The binder covered a glutamate-rich helical face and the neighboring loops on the ZAD domain of the Drosophila melanogaster zinc finger protein piragua. All structures and binding effects here were predicted, and no binder was made or tested.

Target sequence: STCRLCHHNTDPNSLNIFDDTVQFCKDVSIAEVSKSLWSVQYDRNECLSELICSRCLEILEEAFELRKGMQEREQSLQEQ

Starting nanobody (VHH): QLQLVESGGGLVQPGGSLRLSCEASGSIFNNRMRAWYRQAPGKQRELVAWILRSGTKAYADSVKGRFTISRDNAKNTVYLQMNSLRPEDTAIYYCAARDYTGFDDDEHWGKGTPVTVSS

Here is the predicted structure of the unmutated complex.
Amino acid sequence: STCRLCHHNTDPNSLNIFDDTVQFCKDVSIAEVSKSLWSVQYDRNECLSELICSRCLEILEEAFELRKGMQEREQSLQEQ
Amino acid sequence: QLQLVESGGGLVQPGGSLRLSCEASGSIFNNRMRAWYRQAPGKQRELVAWILRSGTKAYADSVKGRFTISRDNAKNTVYLQMNSLRPEDTAIYYCAARDYTGFDDDEHWGKGTPVTVSS
Repeated sequence: STCRLCHHNTDPNSLNIFDDTVQFCKDVSIAEVSKSLWSVQYDRNECLSELICSRCLEILEEAFELRKGMQEREQSLQEQ
Repeated sequence: QLQLVESGGGLVQPGGSLRLSCEASGSIFNNRMRAWYRQAPGKQRELVAWILRSGTKAYADSVKGRFTISRDNAKNTVYLQMNSLRPEDTAIYYCAARDYTGFDDDEHWGKGTPVTVSS
């Protein structure tokens, strides 16, 4: 099996970008988090993988945290 | 140099529980993925569970609902709580950590801790 994001081989038991969630944002799918970060739309497709490898998922989580931190700091500065 | 040391294995009856620990020391950073693998005699090593720094985790189908992976980032330690153990869980359990120097990185392995589930 392959990772939908990087197209390399996945770990066994990889998460599904449409059905699974990450710890920091349990309200939305992994695919929705990725769309929010870099505007890539993932749709279900029988010919394409639905899996994300642990490496891509870790990168996704770190990017989400970084972006959120930058937004919060800017908002805080503007409210002064 | 990264060192991973597993503990907590042993002999247990079916239906019993064990809690494995894996402490990391050396150059490991707290933001690395941790995993448990196991290898039964005559079989290929298989992934049991993995956990990210954030707590996001996944399990092999064969252990879902029975095993829980967790981590204490302050102690550089990962745990595997194994409940409702079955004879087919008998294996040497290895902890692993991924060292992210890029997408092509080394996995680091402990020496393993044996678990035997038998009457």

Numbering runs sequentially along each chain, not by an antibody scheme, and residues are the binder's unless marked as the target's. Initially, W50 and L52 of CDR2 lay against target L57, while S54 and T56 hydrogen-bonded to target E61. CDR3 met target S54, R55 and E58. Each variant was built on the working design, meaning the best so far.

For N31H+L52N+A58S+Y100E, the predicted binding verdict was strongly unfavorable. L52 had rested on target L57, E58 and E61, and Y100 in CDR3 had hydrogen-bonded to target E58. Losing hydrophobic contact and bringing an acid toward a glutamate may both have hurt, but no reliable pose emerged to show it.

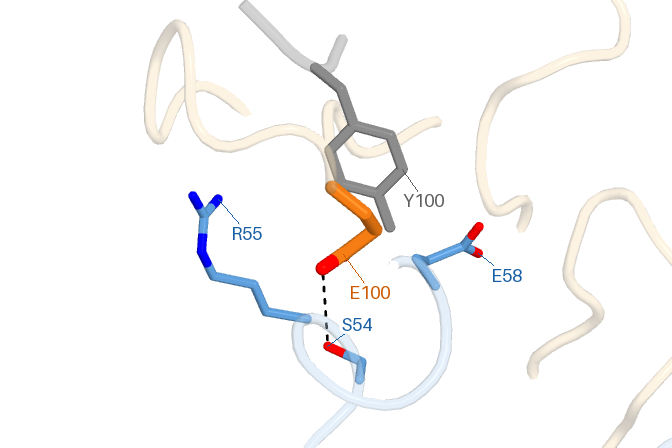
Y100E near target S54, R55 and E58, with the old binder overlaid on the new pose; close-ups show old side chains gray, new ones orange and target residues blue. Only one of the repeated predictions is pictured each time, with dashes for its possible hydrogen bonds; a bond that most other predictions lack is treated as absent in the text.

With R53S+Y100R+D105E, the modelled complex seemed much more loosely bound. R53 in CDR2 had formed a salt bridge with target E65, as had D105 in CDR3 with target R55. Serine cannot supply arginine's charge, but the binder could not be placed confidently, so the cause stayed open.

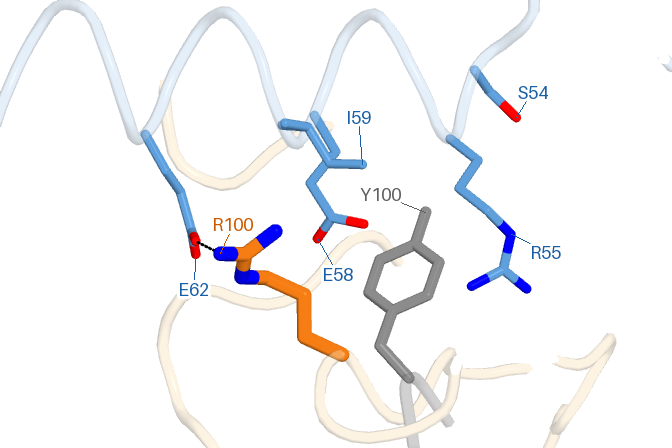
Y100R with target S54, R55, E58, I59 and E62.

Against the working design, L52Q+G102Q+D105Y was predicted to leave a far poorer binder. It made the hydrophobic position 52 polar and removed the acid paired with target R55, while G102 in CDR3 had only grazed that arginine. The new contacts could not be read reliably.

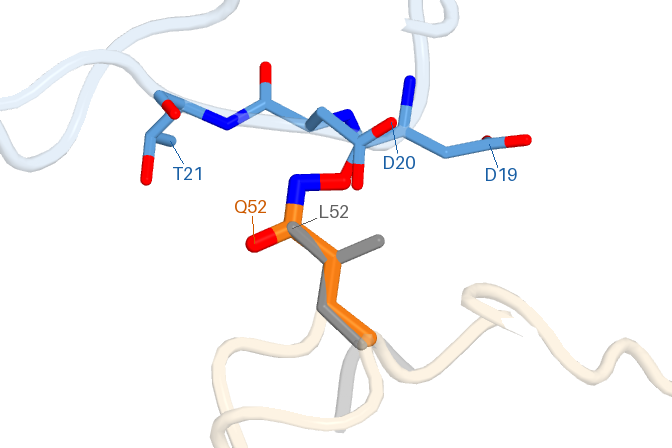
L52Q with target D19, D20 and T21, the old binder overlaid on the new pose.

T56Y+R98L+G102D+F103Y was expected to render the binder much less potent at binding the target. T56 had hydrogen-bonded to target E61 and the backbone of target Q23, and R98 in CDR3 to target S54. Tyrosine might crowd the threonine's site, and a leucine side chain cannot hydrogen-bond, though no dependable pose tested either idea. The starting sequence remained the working design.

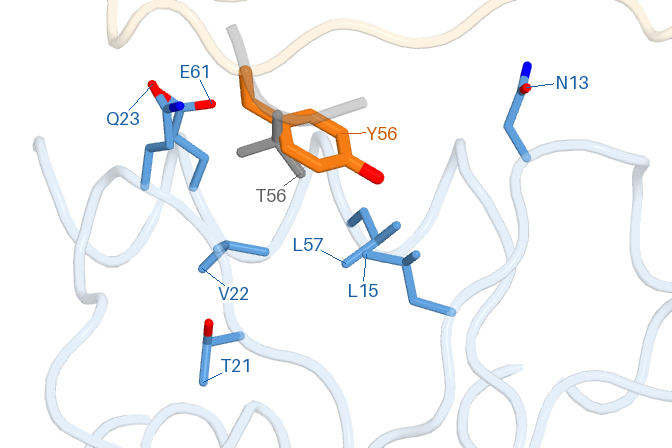
T56Y among target V22, Q23, L57 and E61.

For R32K+M33R+S54L, the computed verdict was favorable, and this became the working design. In CDR1, M33 had hardly reached the target, whereas R33 formed a salt bridge with target D11 and hydrogen-bonded to target S54 and, through its backbone, target E58. L54 exchanged serine's hydrogen bond for packing against target F24, E61 and E65, while position 32 stayed marginal. Both the added charge and the larger nonpolar surface plausibly helped, but neither was isolated.

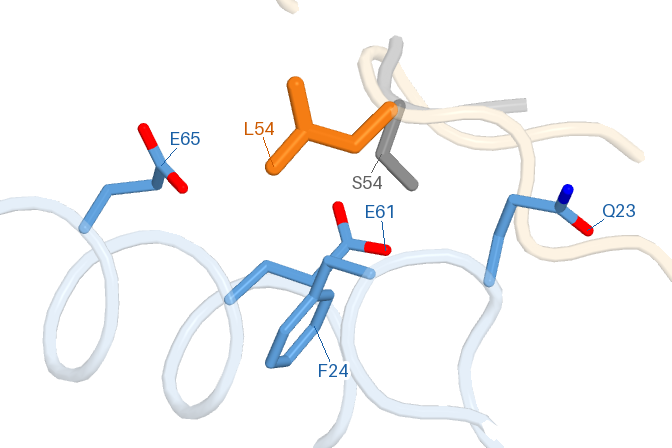
Binder S54L with target Q23, F24, E61 and E65.

With R53K+Y100R+D105E, the modelled complex seemed slightly more tightly bound, and the substitutions were carried forward. E105 preserved the salt bridge to target R55. K53 lost the bridge that R53 had by then made to target E62, which K32 picked up, and R100 gave up tyrosine's contacts with target R55 and E58. These changes did not clearly explain the gain. Y100R+D105E had earlier fared badly alongside R53S, suggesting that the charge at 53 or the intervening substitutions mattered.

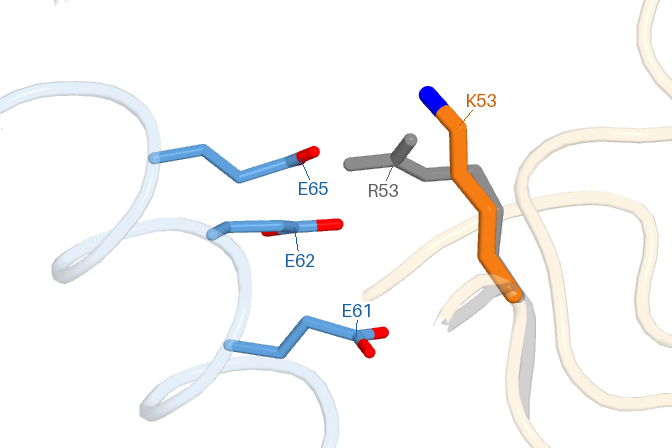
R53K with target E61, E62 and E65.

A58S+D99V+G102P+D106S was predicted to leave binding about unchanged and was not kept. S58 in CDR2 retained alanine's packing against target N13 and L15 and added a hydrogen bond to the backbone of target N13. P102 lost glycine's backbone hydrogen bond to target R55, perhaps cancelling that gain. Positions 99 and 106 stayed off the interface.

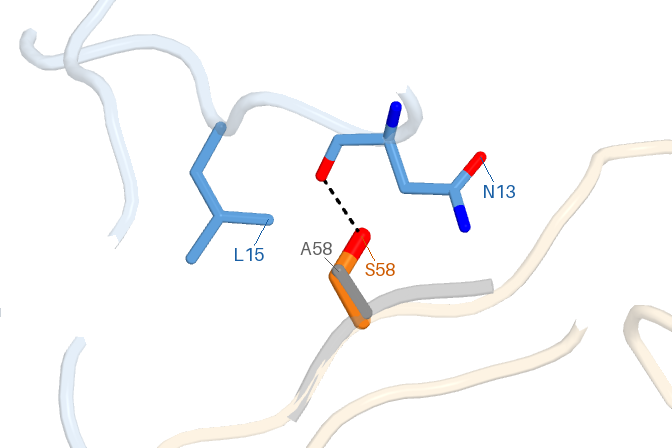
A58S with target N13 and L15.

T56H+A58H+G102Y+F103I was expected to make the binder far less potent. Small residues at 56 and 58 had fitted against the target's loops, and F103 had lain against target C6, H8 and R55. The histidine rings may have been too bulky, but the resulting placement was too uncertain to tell.

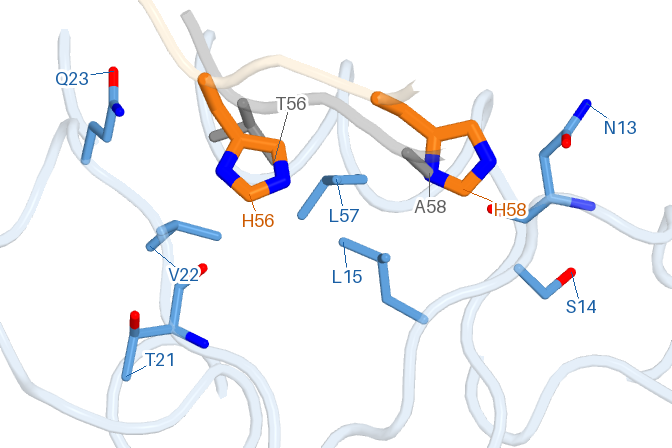
T56H+A58H with target N13, L15, V22 and Q23.

For L54R+G55N+R98L, the predicted verdict was neutral, and the working design stood. R54 lost contact with target F24 but still lay along target E61 and E65, forming a salt bridge with the latter. Position 55 remained peripheral. L98 surrendered arginine's bonds to target S54 and E58, but also removed a positive charge near target R55, which may have compensated. R33 switched its salt bridge from target D11 to target E58.

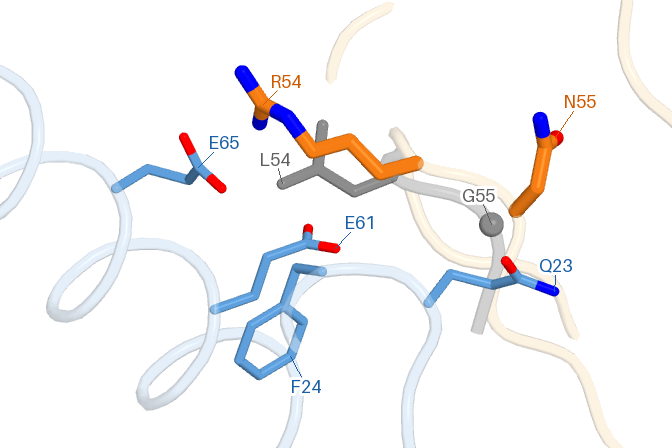
L54R+G55N with target Q23, F24, E61 and E65.

With R33E+K57T+A58S+D99V, the modelled complex seemed far more loosely bound. E33 kept the position's hydrogen bonds, but lost the salt bridge to target D11 and set a negative charge beside target E58. Charge reversal was the likeliest cause, since contacts at 57 and 99 hardly changed and S58 again bonded to target N13. New salt bridges from R100 to target E58 and E62 did not rescue the variant.

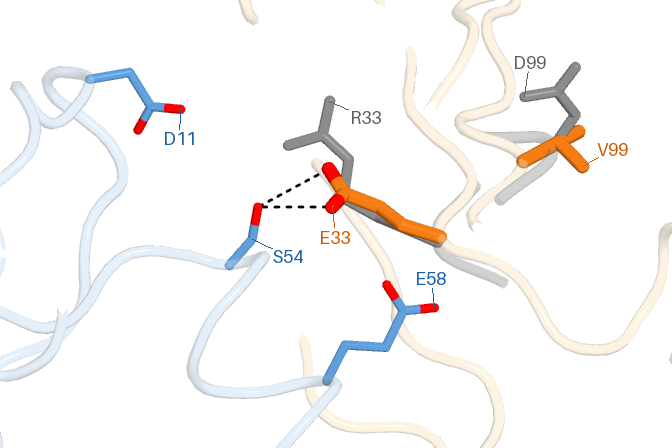
R33E+D99V with target D11, S54 and E58.

Against the working design, I28T+L54S+F103L was predicted to give a poorer binder. Serine at 54 hydrogen-bonded to target E61 but lacked leucine's packing against target F24, E61 and E65. L103 lost the ring's contacts with target C6, H8 and R55, and position 28 in CDR1 stayed clear of the target. Either loss of packing could have contributed.

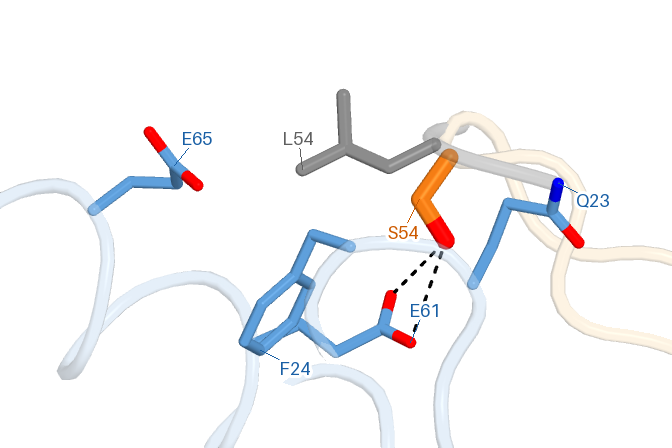
L54S with target Q23, F24, E61 and E65.

R34M+A58S+F103Y+D104E was expected to render the binder more potent, and it became the working design. S58 added its hydrogen bond to the backbone of target N13, while L52 gained contact with target E61, and T56 with target L57 and E61. Positions 34 and 104 had no lasting contacts before or after, and Y103 lost those of F103, suggesting they were dispensable. CDR2 may have seated better, although A58S had also appeared in variants that brought no gain.

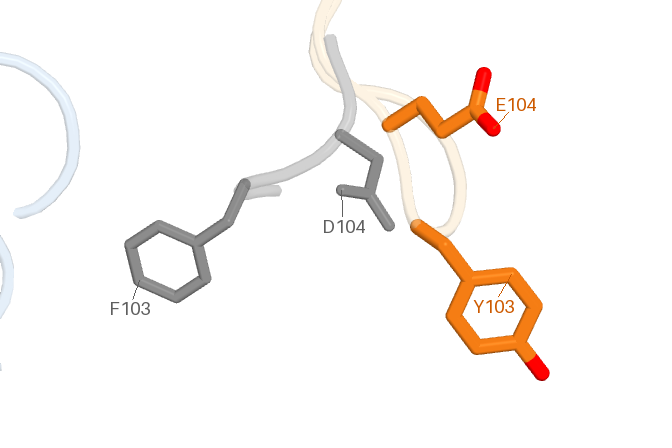
F103Y+D104E, with the old binder overlaid on the new pose and no target residue near enough to draw.

For R33F+K53R+L54A, the computed verdict was strongly unfavorable. F33 leaned on target S54 and E58 but could not pair with target D11. R53 lacked the salt bridge that K53 now made to target E65, and A54 fell short of target F24 and E65. Lost charge pairing and lost packing probably added up.

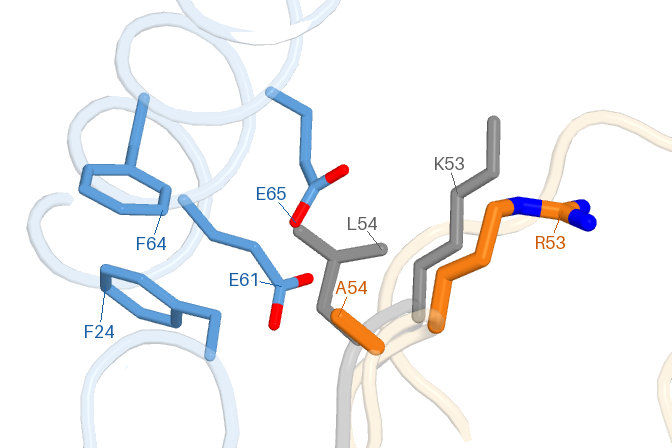
K53R+L54A with target F24, E61, F64 and E65.

With K32R+L54A+K57S+S58A, the modelled complex seemed much more loosely bound. This time A54 touched target F24 but not target E61 or E65, and neighboring K53 lost its bonds to those glutamates. A58 lacked the hydroxyl that had bonded to target N13, while positions 32 and 57 remained marginal. A weakened CDR2 grip was the plausible explanation.

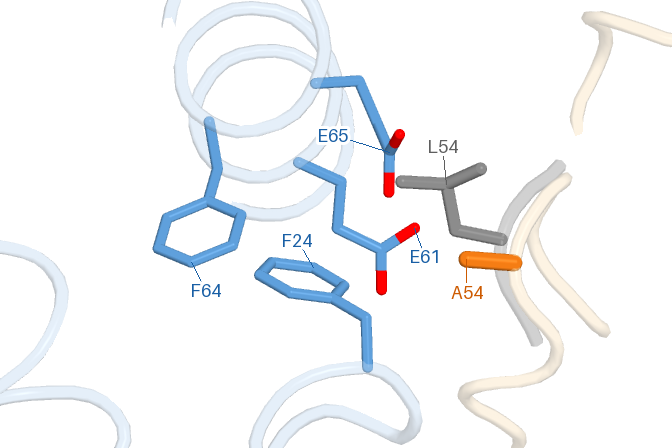
L54A with target F24, E61, F64 and E65.

N31I+K32R+R33Q+E107D was predicted to leave a slightly poorer binder. Q33 kept the hydrogen bond to target S54 but not the salt bridge to target D11. R32, unlike the disengaged lysine, paired with target E61, E62 and E65, perhaps softening the loss, although K53 and R100 lost their own bridges there. Positions 31 and 107 made little or no contact.

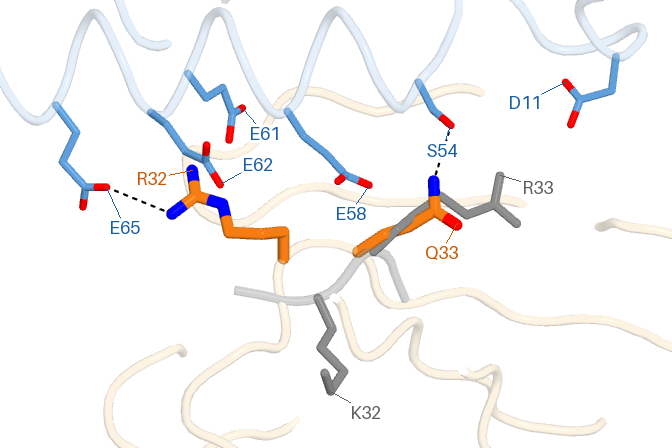
K32R+R33Q with target D11, S54, E58, E61, E62 and E65.

W50E+L52M+K53R+R98L was expected to make the binder far less potent. W50 had covered target L15, S54 and L57 and hydrogen-bonded to the backbone of target N13. A carboxylate would probably suit that leucine patch poorly, but the other substitutions also altered interface residues, and no trustworthy pose was obtained.

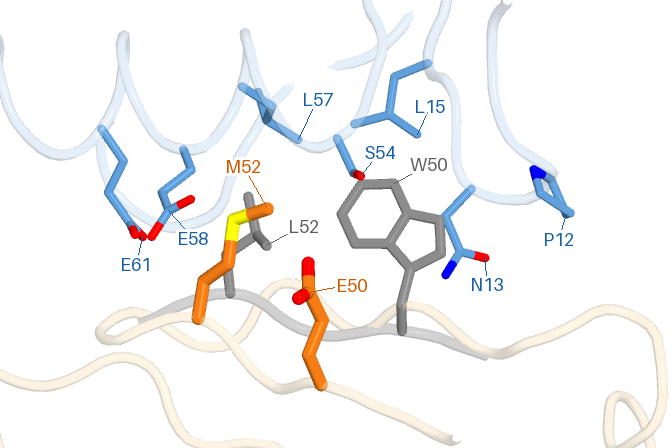
W50E+L52M with target N13, L15, S54, L57, E58 and E61.

For I28T+K57T+G102P, the predicted verdict was unfavorable. None of these positions did more than brush the target before or after, so their own contacts did not explain it. The effect may have been indirect, as T56 shifted from target L57 toward target V22 and Q23, and both K53 and T56 lost backbone hydrogen bonds to target E61.

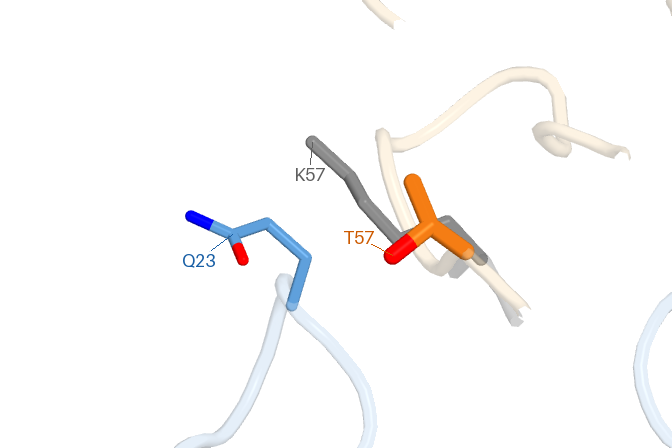
K57T with target Q23.

The best design overall carried R32K+M33R+R34M+R53K+S54L+A58S+Y100R+F103Y+D104E+D105E. It was predicted to bind far better than the start, with moderate confidence in its interface.

Final sequence: QLQLVESGGGLVQPGGSLRLSCEASGSIFNNKRMAWYRQAPGKQRELVAWILKLGTKSYADSVKGRFTISRDNAKNTVYLQMNSLRPEDTAIYYCAARDRTGYEEDEHWGKGTPVTVSS

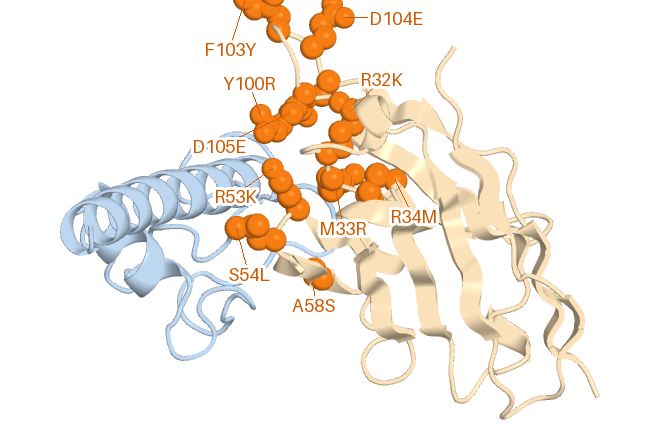
The whole final complex, with the target pale blue, the binder pale orange and side chains that differ from the start as orange spheres.

The predictions favored a hydrophobic CDR2 center bordered by positive charge, though substitutions came in groups and individual roles remained inferences. W50 and L52 covered the patch around target L15 and L57. Position 54 did best with a side chain long enough to lie along target E61 and E65, either leucine or, in a neutral variant, arginine. Small hydroxyl residues suited 56 and 58, bonding to target E61 and N13 respectively. Arginine was preferred at 33, between target D11 and E58, while K53, R98 and R100 met the helix's glutamates, though R98 appeared replaceable. The predictions argued against acidic or neutral residues at 33, polar replacements at 50 and 52, short side chains at 54, and bulky rings at 56 and 58.